Researcher: The target is a DNA-binding helix-turn-helix protein from Lentilactobacillus, or possibly one domain of it. The binder is a nanobody, numbered sequentially along its chain.

Target: MEKISLNEVLAENILIRSQRLGLNLTGLIKKSGLSRNSLSYIRNGHARKIAFLTLEKIAQALECEPYELLKPVDF

Starting nanobody: QVQLQESGGGLVQAGGSLRLSCAASGSISSIYVMGWYRQAPGKEREFVAAIYILGMTIYADSVKGRFTISRDNAKNTVYLQMNSLKPEDTAVYYCAVILISNLKQLYWGQGTQVTVSS

Backbone model:
Amino acid sequence: MEKISLNEVLAENILIRSQRLGLNLTGLIKKSGLSRNSLSYIRNGHARKIAFLTLEKIAQALECEPYELLKPVDF
Amino acid sequence: QVQLQESGGGLVQAGGSLRLSCAASGSISSIYVMGWYRQAPGKEREFVAAIYILGMTIYADSVKGRFTISRDNAKNTVYLQMNSLKPEDTAVYYCAVILISNLKQLYWGQGTQVTVSS
């Protein structure tokens, strides 16, 4: 089984779910309440850790459950 | 609304190579996942390889190291480079995609035959 980095999975879920909702980065910042720097760092896959509350804010803004951000969509 | 056009199948000797292509067209949103399944006669359709929009790849163990999946997002096209082919790779290969607009729906091509002779 191929190994998949959680950093990449999280970044990918943010991308696709933002596109589905028509949210650009500015919209995601406003909707999540996170800083531009924090979102940029997470979106580029460089985050080494993430607080549960940060994950929840992203999930709320993307209208999904937090766990959905941590797995790829089944293929 | 989405249509998938596969190409590149055919007959090849064991140890040879083939490159499959699949172009997606129609009124479509961005394509999240593109990939390949295959089905040999009398067997269930099985996963071969997938490539996600940001480039993550997943391979079935039986093809890892021999097959390489890639995609061209500008052309909405996925490719499968199949090297070191074996008779066991003989199957109909199906292109499949998931669109961003509906993450729970797979769309399928009609399939292309790959036959590997010994």
């Amino acid at each position: 089984m191929e190994k998949i980095s959680l950093n990449e999975v999280l970044a990918e879920n943010i991308l696709i779910r933002s596109q589905r909702l028509g949210l650009n980065l500015t919209g995601l910042i406003k909707k999540s309440g996170l800083s531009r720097n924090s979102l940029s760092y997470i979106r580029n896959g460089h985050a080494r850790k993430i607080a549960f509350l940060t994950l929840e804010k992203i999930a709320q803004a993307l209208e999904c459950e937090p766990y959905e951000l941590l797995k790829p969509v089944d293929f | 609304q989405v249509q998938l056009q596969e190409s590149g199948g055919g007959l090849v000797q064991a140890g040879g190579s083939l490159r499959l292509s699949c172009a997606a067209s129609g009124s479509i949103s961005s394509i999240y996942v593109m990939g390949w399944y295959r089905q040999a006669p009398g067997k269930e359709r099985e996963f071969v390889a997938a490539i996600y929009i940001l480039g993550m790849t997943i391979y079935a163990d039986s093809v890892k190291g021999r097959f390489t999946i890639s995609r061209d997002n500008a052309k909405n096209t996925v490719y499968l480079q199949m090297n070191s082919l074996k008779p066991e790779d003989t199957a109909v290969y199906y292109c499949a995609v998931i669109l961003i607009s509906n993450l729970k729906q797979l769309y399928w091509g009609q399939g292309t035959q790959v036959t590997v002779s010994s």

Where is the site?

Modeller: It spans a target helix bearing Glu12, Leu15, Ile16, Gln19 and Arg20, and the tail from Pro72 to Phe75. The nanobody's CDR loops cover it, with framework Tyr37 and Phe47 against the target's Phe75. Every structure and outcome here is computed, not measured.

Researcher: Substitutions are in the nanobody, and each mutant faces the incumbent, the best design so far. Would glycine in place of Val33, with proline in place of Ile53, bind better or worse?

Modeller: Neither; predicted binding is about the same, so the start stays. Glycine almost loses the target's Phe75, and proline touches its Leu15 instead of Glu12. The binder's Tyr32 loses a hydrogen bond to Glu12 while Gly55 gains one, perhaps compensating.

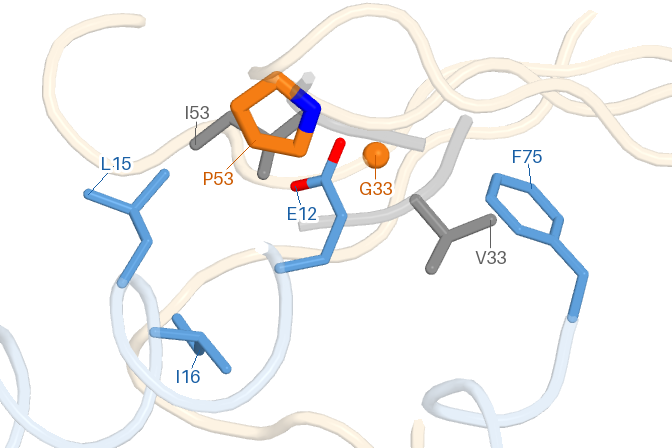
Proline in place of Ile53 and glycine in place of Val33 near target Glu12, Leu15 and Phe75, with old side chains gray, new ones orange and target residues blue. In every panel, a dashed line is a polar contact in that particular model; a bond that most other predictions lack is treated as absent in the text.

Researcher: Should I prioritize histidine in place of Tyr59 with tyrosine in place of Ala96?

Modeller: No, predicted binding falls sharply, and no reliable pose emerges. Tyr59 only grazes the target's Glu2, whereas Ala96 sits against its Phe75. A large ring there may crowd Phe75, though neither substitution is isolated.

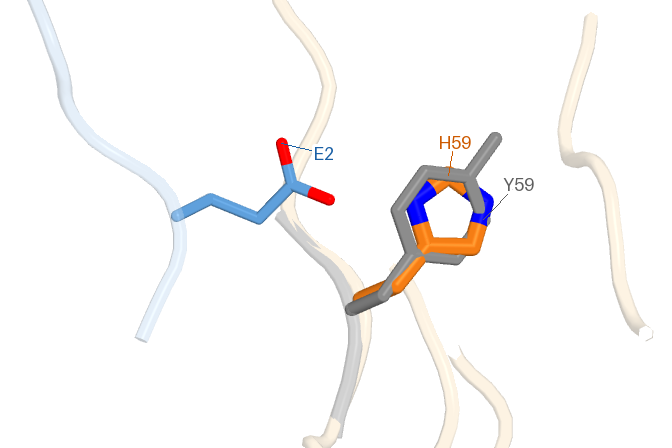
Histidine in place of Tyr59, overlaid on the earlier pose near target Glu2.

Researcher: Does arginine in place of Leu54, with leucine in place of Ile98, weaken the interaction?

Modeller: Yes, it is predicted to, and the pose is uncertain. Leu54 lies against the target's Glu12 and Leu15, and Ile98 against its Phe75. Either the added charge or the altered branching could disturb those fits.

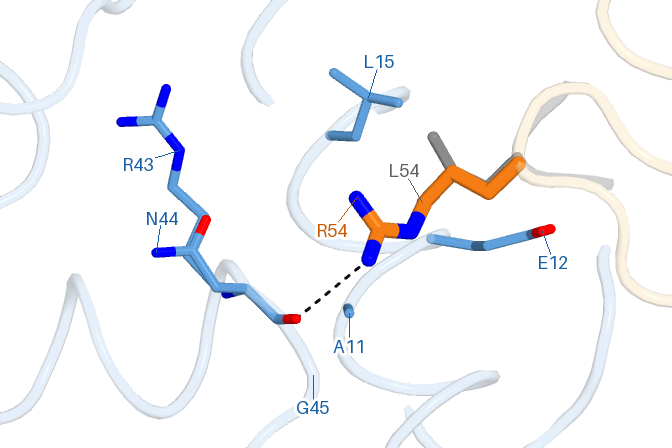
Arginine in place of Leu54, with target Glu12, Leu15 and Arg43.

Researcher: Does alanine in place of Leu54, with leucine in place of Ile100, undermine what the incumbent does well?

Modeller: Yes, modelled binding drops, again without a dependable pose. Alanine offers less surface to the target's Glu12 and Leu15, while leucine reshapes a contact with its Ile16, Gln19 and Arg20. Either could be responsible.

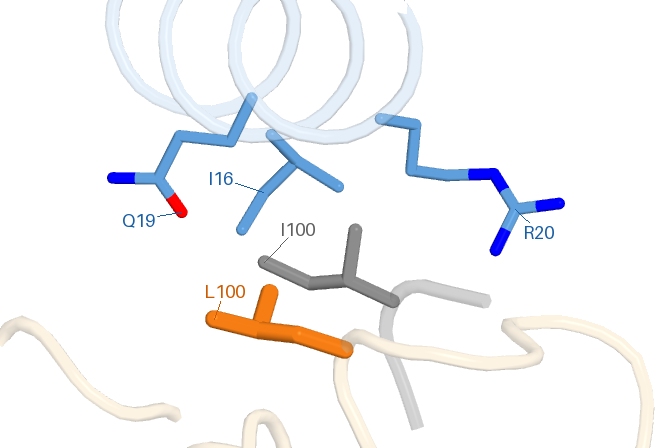
Leucine in place of Ile100, with target Ile16, Gln19 and Arg20.

Researcher: Can I order proline in place of Ser101 without worrying about losing binding?

Modeller: Yes, binding is expected to hold steady. Serine has no consistent target contact; proline reaches the target's Arg20, apparently to little effect. The incumbent stays.

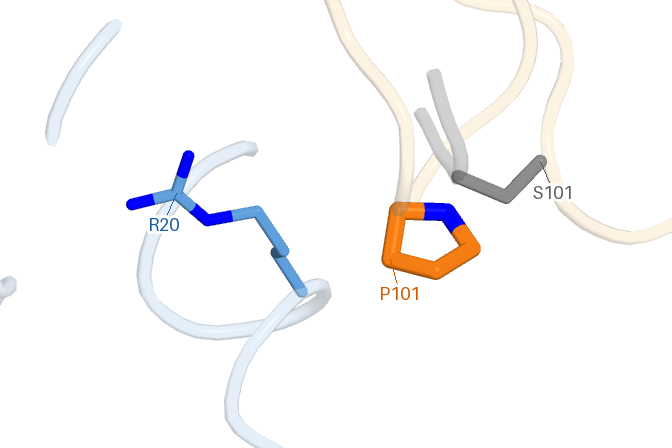
Proline in place of Ser101, with target Arg20.

Researcher: Would phenylalanine in place of Tyr52, with methionine in place of Tyr59, bind better or worse?

Modeller: About the same in the prediction, so neither is kept. Phenylalanine retains the target's Glu12, trades Pro72 for Ile4, and lacks the hydroxyl that bonds to the Val73 backbone. That bond seems dispensable here. Position 59 still just brushes the target's Glu2.

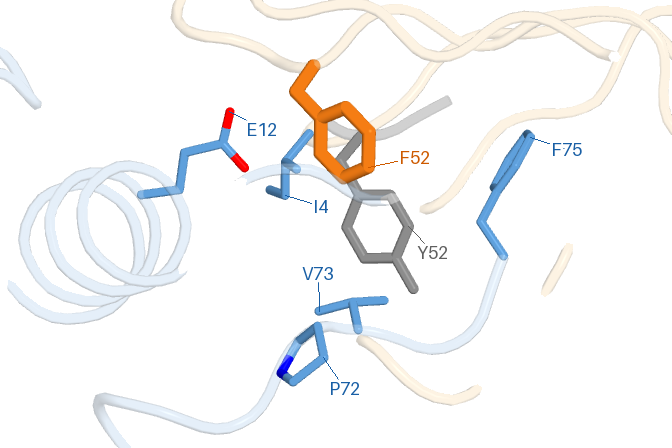
Phenylalanine in place of Tyr52, with target Ile4, Glu12, Pro72 and Val73.

Researcher: Should I prioritize histidine in place of Leu106?

Modeller: No particular reason; predicted binding is about level. Both side chains rest against the target's Phe75, suggesting this position tolerates a polar ring.

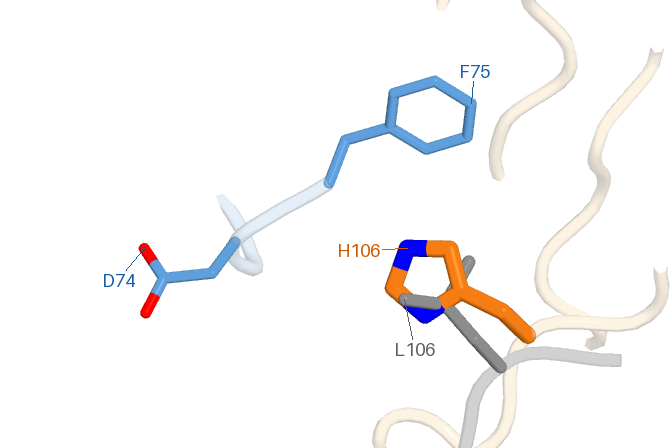
Histidine in place of Leu106, with target Asp74 and Phe75.

Researcher: Does lysine in place of Thr57 weaken the interaction?

Modeller: No, the modelled interaction is essentially unaffected, and the start stands. Lysine could in principle pair with the target's Glu2, but like threonine it hardly reaches it.

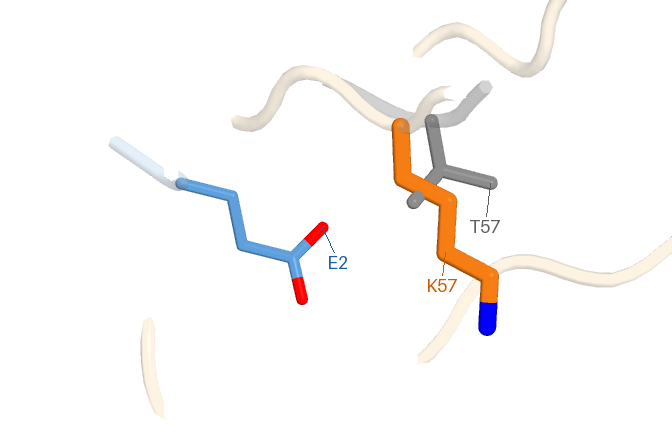
Lysine in place of Thr57, with target Glu2.

Researcher: Does isoleucine in place of Val33, with phenylalanine in place of Ile100, undermine the incumbent?

Modeller: No, it builds on it, with a large predicted gain, and becomes the incumbent. The longer Ile33 keeps the target's Phe75 and adds Val73. Phe100 keeps the target's Ile16 and Gln19, adds Leu15 and makes a backbone hydrogen bond with Arg20. Fuller hydrophobic packing is a plausible cause, but the credit can't be divided.

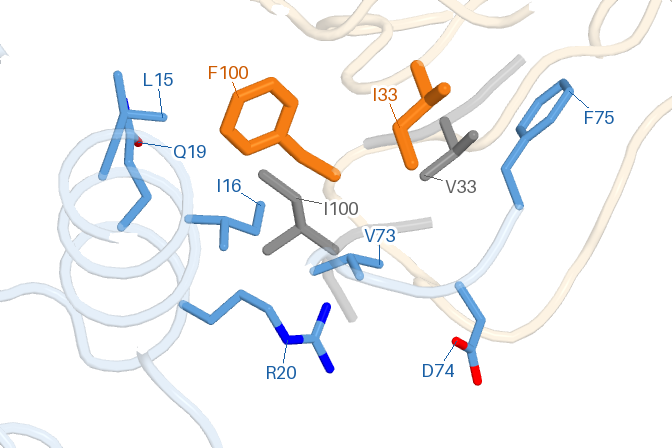
Phenylalanine in place of Ile100 and isoleucine in place of Val33, with target Leu15, Ile16, Gln19, Val73 and Phe75.

Researcher: Can I safely order leucine in place of Ile53 with alanine in place of Phe100?

Modeller: No, binding is predicted to drop. Ile53 touches the target's Leu15 in the incumbent, whereas leucine finds no stable contact. Ala100 retains only the target's Ile16. Both positions let go of Leu15, which may explain the loss.

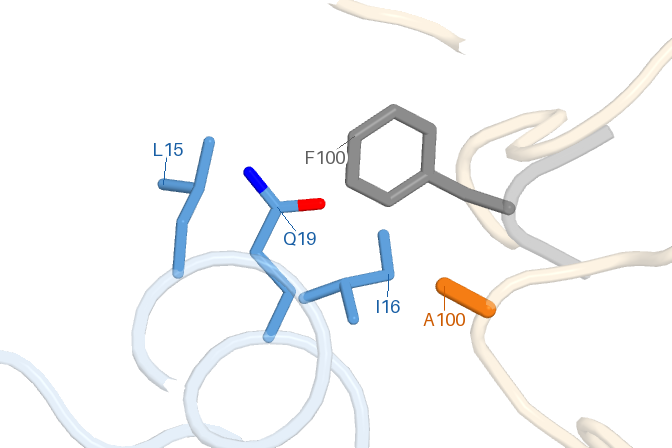
Alanine in place of Phe100, with target Leu15, Ile16 and Gln19.

Researcher: Would leucine in place of Met56 bind better or worse?

Modeller: Better, by prediction, and it is carried forward. Methionine now lies against the target's Glu8, Val9, Glu12 and Pro72. Leucine gives up Glu8, keeps the rest, and adds a hydrogen bond from its backbone to Glu12. The more compact side chain may seat CDR2 more snugly.

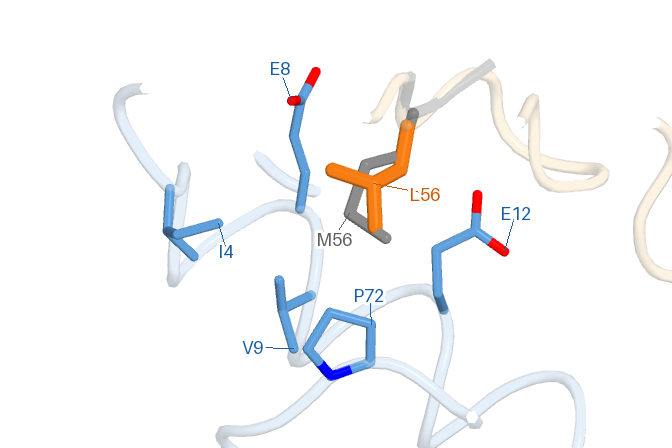
Leucine in place of Met56, with target Glu8, Val9, Glu12 and Pro72.

Researcher: Should I prioritize valine in place of Tyr32 with alanine in place of Phe100?

Modeller: Yes, predicted binding rises, and this becomes the incumbent. Valine keeps the target's Ile16 but gives up Val73 and tyrosine's hydrogen bonds to Glu12; Ala100 touches only Gln19. Meanwhile the binder's Ser30 bonds to Gln19, and its Ile53 gains Ile16 and a backbone bond to Glu12. Removing both rings may let the loops settle closer. Ala100 also appears in a weaker mutant, so its effect may depend on its neighbours.

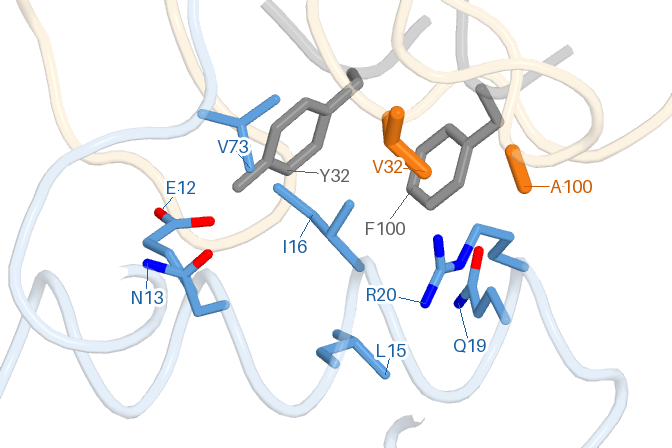
Valine in place of Tyr32 and alanine in place of Phe100, with target Glu12, Ile16, Gln19 and Val73.

Researcher: Does glutamate in place of both Gly35 and Ala96 weaken the interaction?

Modeller: Yes, severely in the prediction, leaving no credible pose. Gly35 skims the target's Phe75 and Ala96 presses against it. Burying negative charges beside that ring, near the target's acidic Asp74, is probably costly.

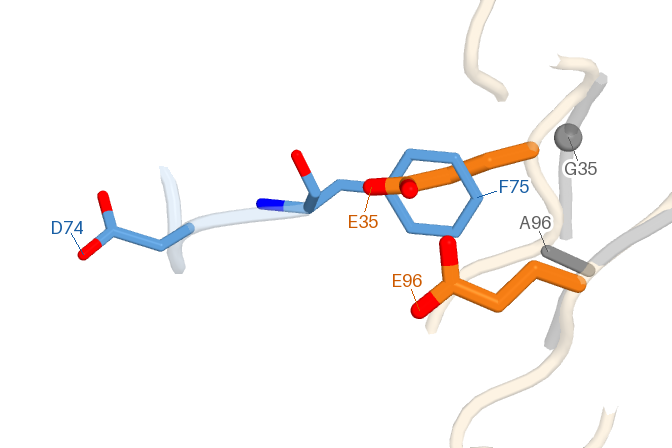
Glutamate in place of Gly35 and Ala96, overlaid on the earlier pose near target Asp74 and Phe75.

Researcher: Does isoleucine in place of Tyr52 undermine the incumbent?

Modeller: Yes, predicted binding falls steeply and the pose becomes unreliable. Tyrosine spans the target's Glu12, Pro72 and Val73, and bonds to the Val73 backbone. A branched aliphatic chain presumably can't replace that flat ring.

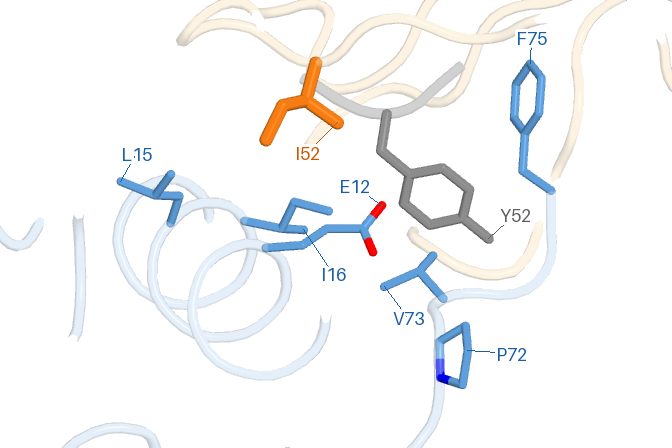
Isoleucine in place of Tyr52, with target Glu12, Pro72 and Val73.

Researcher: Can I order serine in place of Tyr52 without losing binding?

Modeller: No, expect a large drop, with no trustworthy pose. Serine has a hydroxyl but is probably too short to bridge the target's helix and tail. Since phenylalanine is tolerated in an earlier design, the ring seems to be what matters.

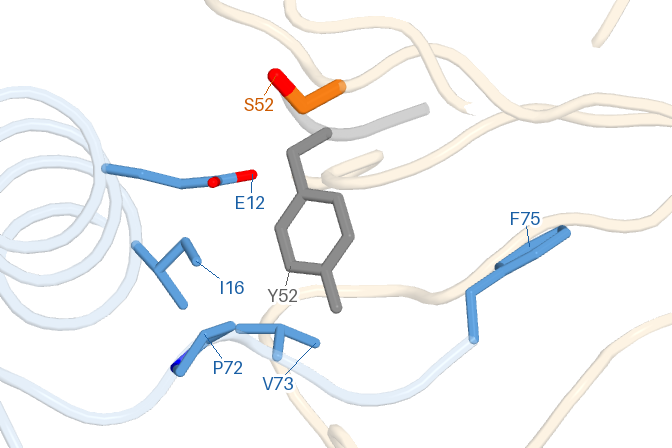
Serine in place of Tyr52, with target Glu12, Pro72 and Val73.

Researcher: Would valine in place of Gly35, with methionine in place of Leu54, bind better or worse?

Modeller: Worse, as modelled. Methionine preserves leucine's contacts with the target's Ala11, Glu12 and Leu15. Valine presses on the target's Phe75, but the binder's Tyr37 and Leu106 lose that residue, including Tyr37's hydrogen bond. Valine may be displacing the ring, though it isn't tested alone.

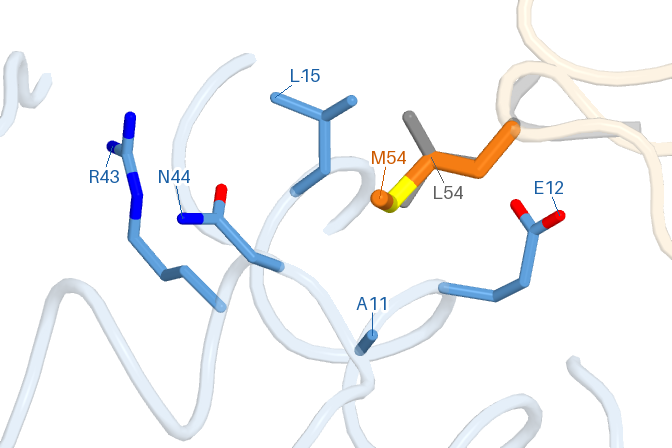
Methionine in place of Leu54, with target Ala11, Glu12 and Leu15.

Researcher: Should I prioritize histidine in place of Leu106 on this incumbent?

Modeller: No particular reason; computed binding is about unchanged, so leucine stays. Histidine again keeps the contact with the target's Phe75, and the binder's Leu103 regains Val73 without evident benefit.

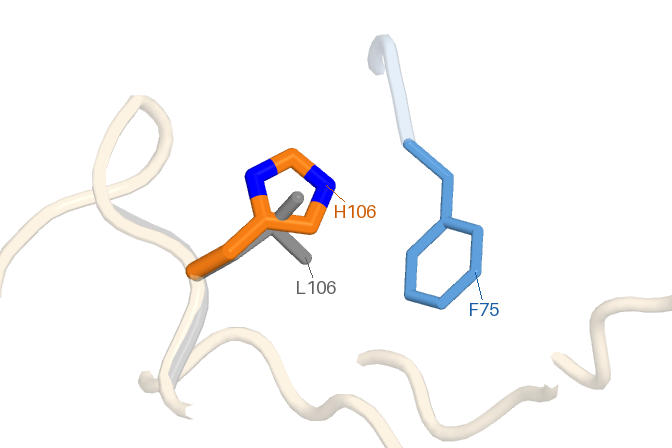
Histidine in place of Leu106, with target Phe75.

Researcher: Does methionine in place of Ala50, with leucine in place of Ile98, weaken the interaction?

Modeller: Yes, the predicted loss is large. Both positions still touch the target's Phe75, while the binder's Tyr52 loses its packing against Val73 and takes over Ile16 from Ile53. Those shifts don't explain so steep a fall; crowding around Phe75 is one possibility.

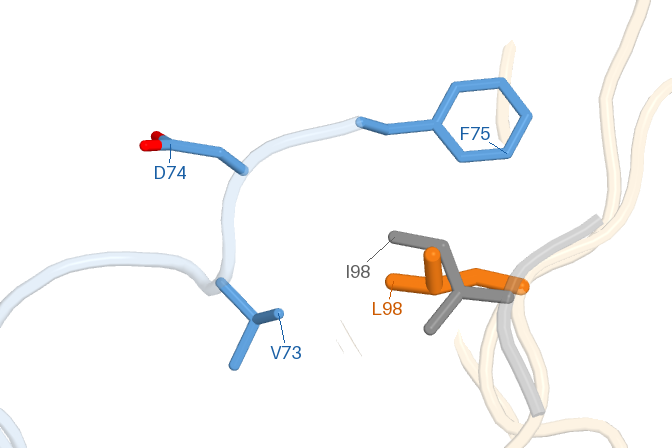
Leucine in place of Ile98, with target Val73, Asp74 and Phe75.

Researcher: Which design is best overall?

Modeller: The one with valine in place of Tyr32, isoleucine in place of Val33, leucine in place of Met56 and alanine in place of Ile100. It is predicted to bind far better than the start, with a confidently modelled interface.

Its sequence: QVQLQESGGGLVQAGGSLRLSCAASGSISSIVIMGWYRQAPGKEREFVAAIYILGLTIYADSVKGRFTISRDNAKNTVYLQMNSLKPEDTAVYYCAVILASNLKQLYWGQGTQVTVSS

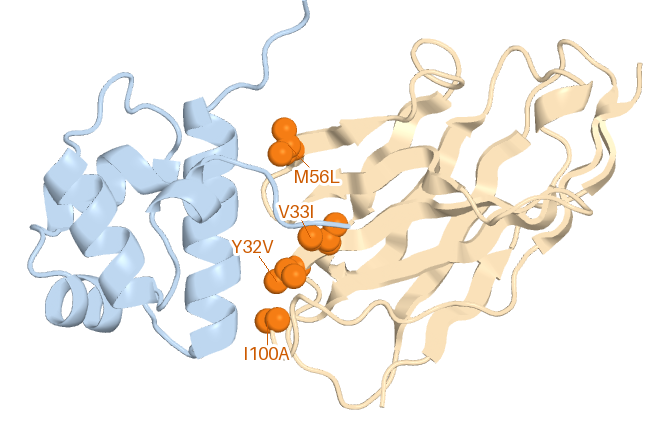
The final complex, target pale blue and binder pale orange, with side chains that differ from the start as orange spheres.

Researcher: What does this target want from a binder?

Modeller: The predictions favor a close-fitting hydrophobic pocket for the target's Phe75, lined by the binder's Ile33, Tyr37, Phe47, Ala50, Ala96, Ile98 and Leu106, with histidine tolerated at 106. They favor keeping positions 35, 50 and 96 small and uncharged, and retaining Ile98, although that evidence comes from paired substitutions.

Between the target's helix and tail, they favor an aromatic ring at binder position 52; avoid isoleucine or serine there. Along the helix, they favor aliphatic Ile53, Leu54 and Leu56, with the backbone from 53 to 56 hydrogen bonding to the target's Glu12. Smaller side chains at 32 and 100 do well together, beside the target's Ile16 and Gln19. The substitutions tried at the binder's edge, at 57 and 101, bring no predicted gain.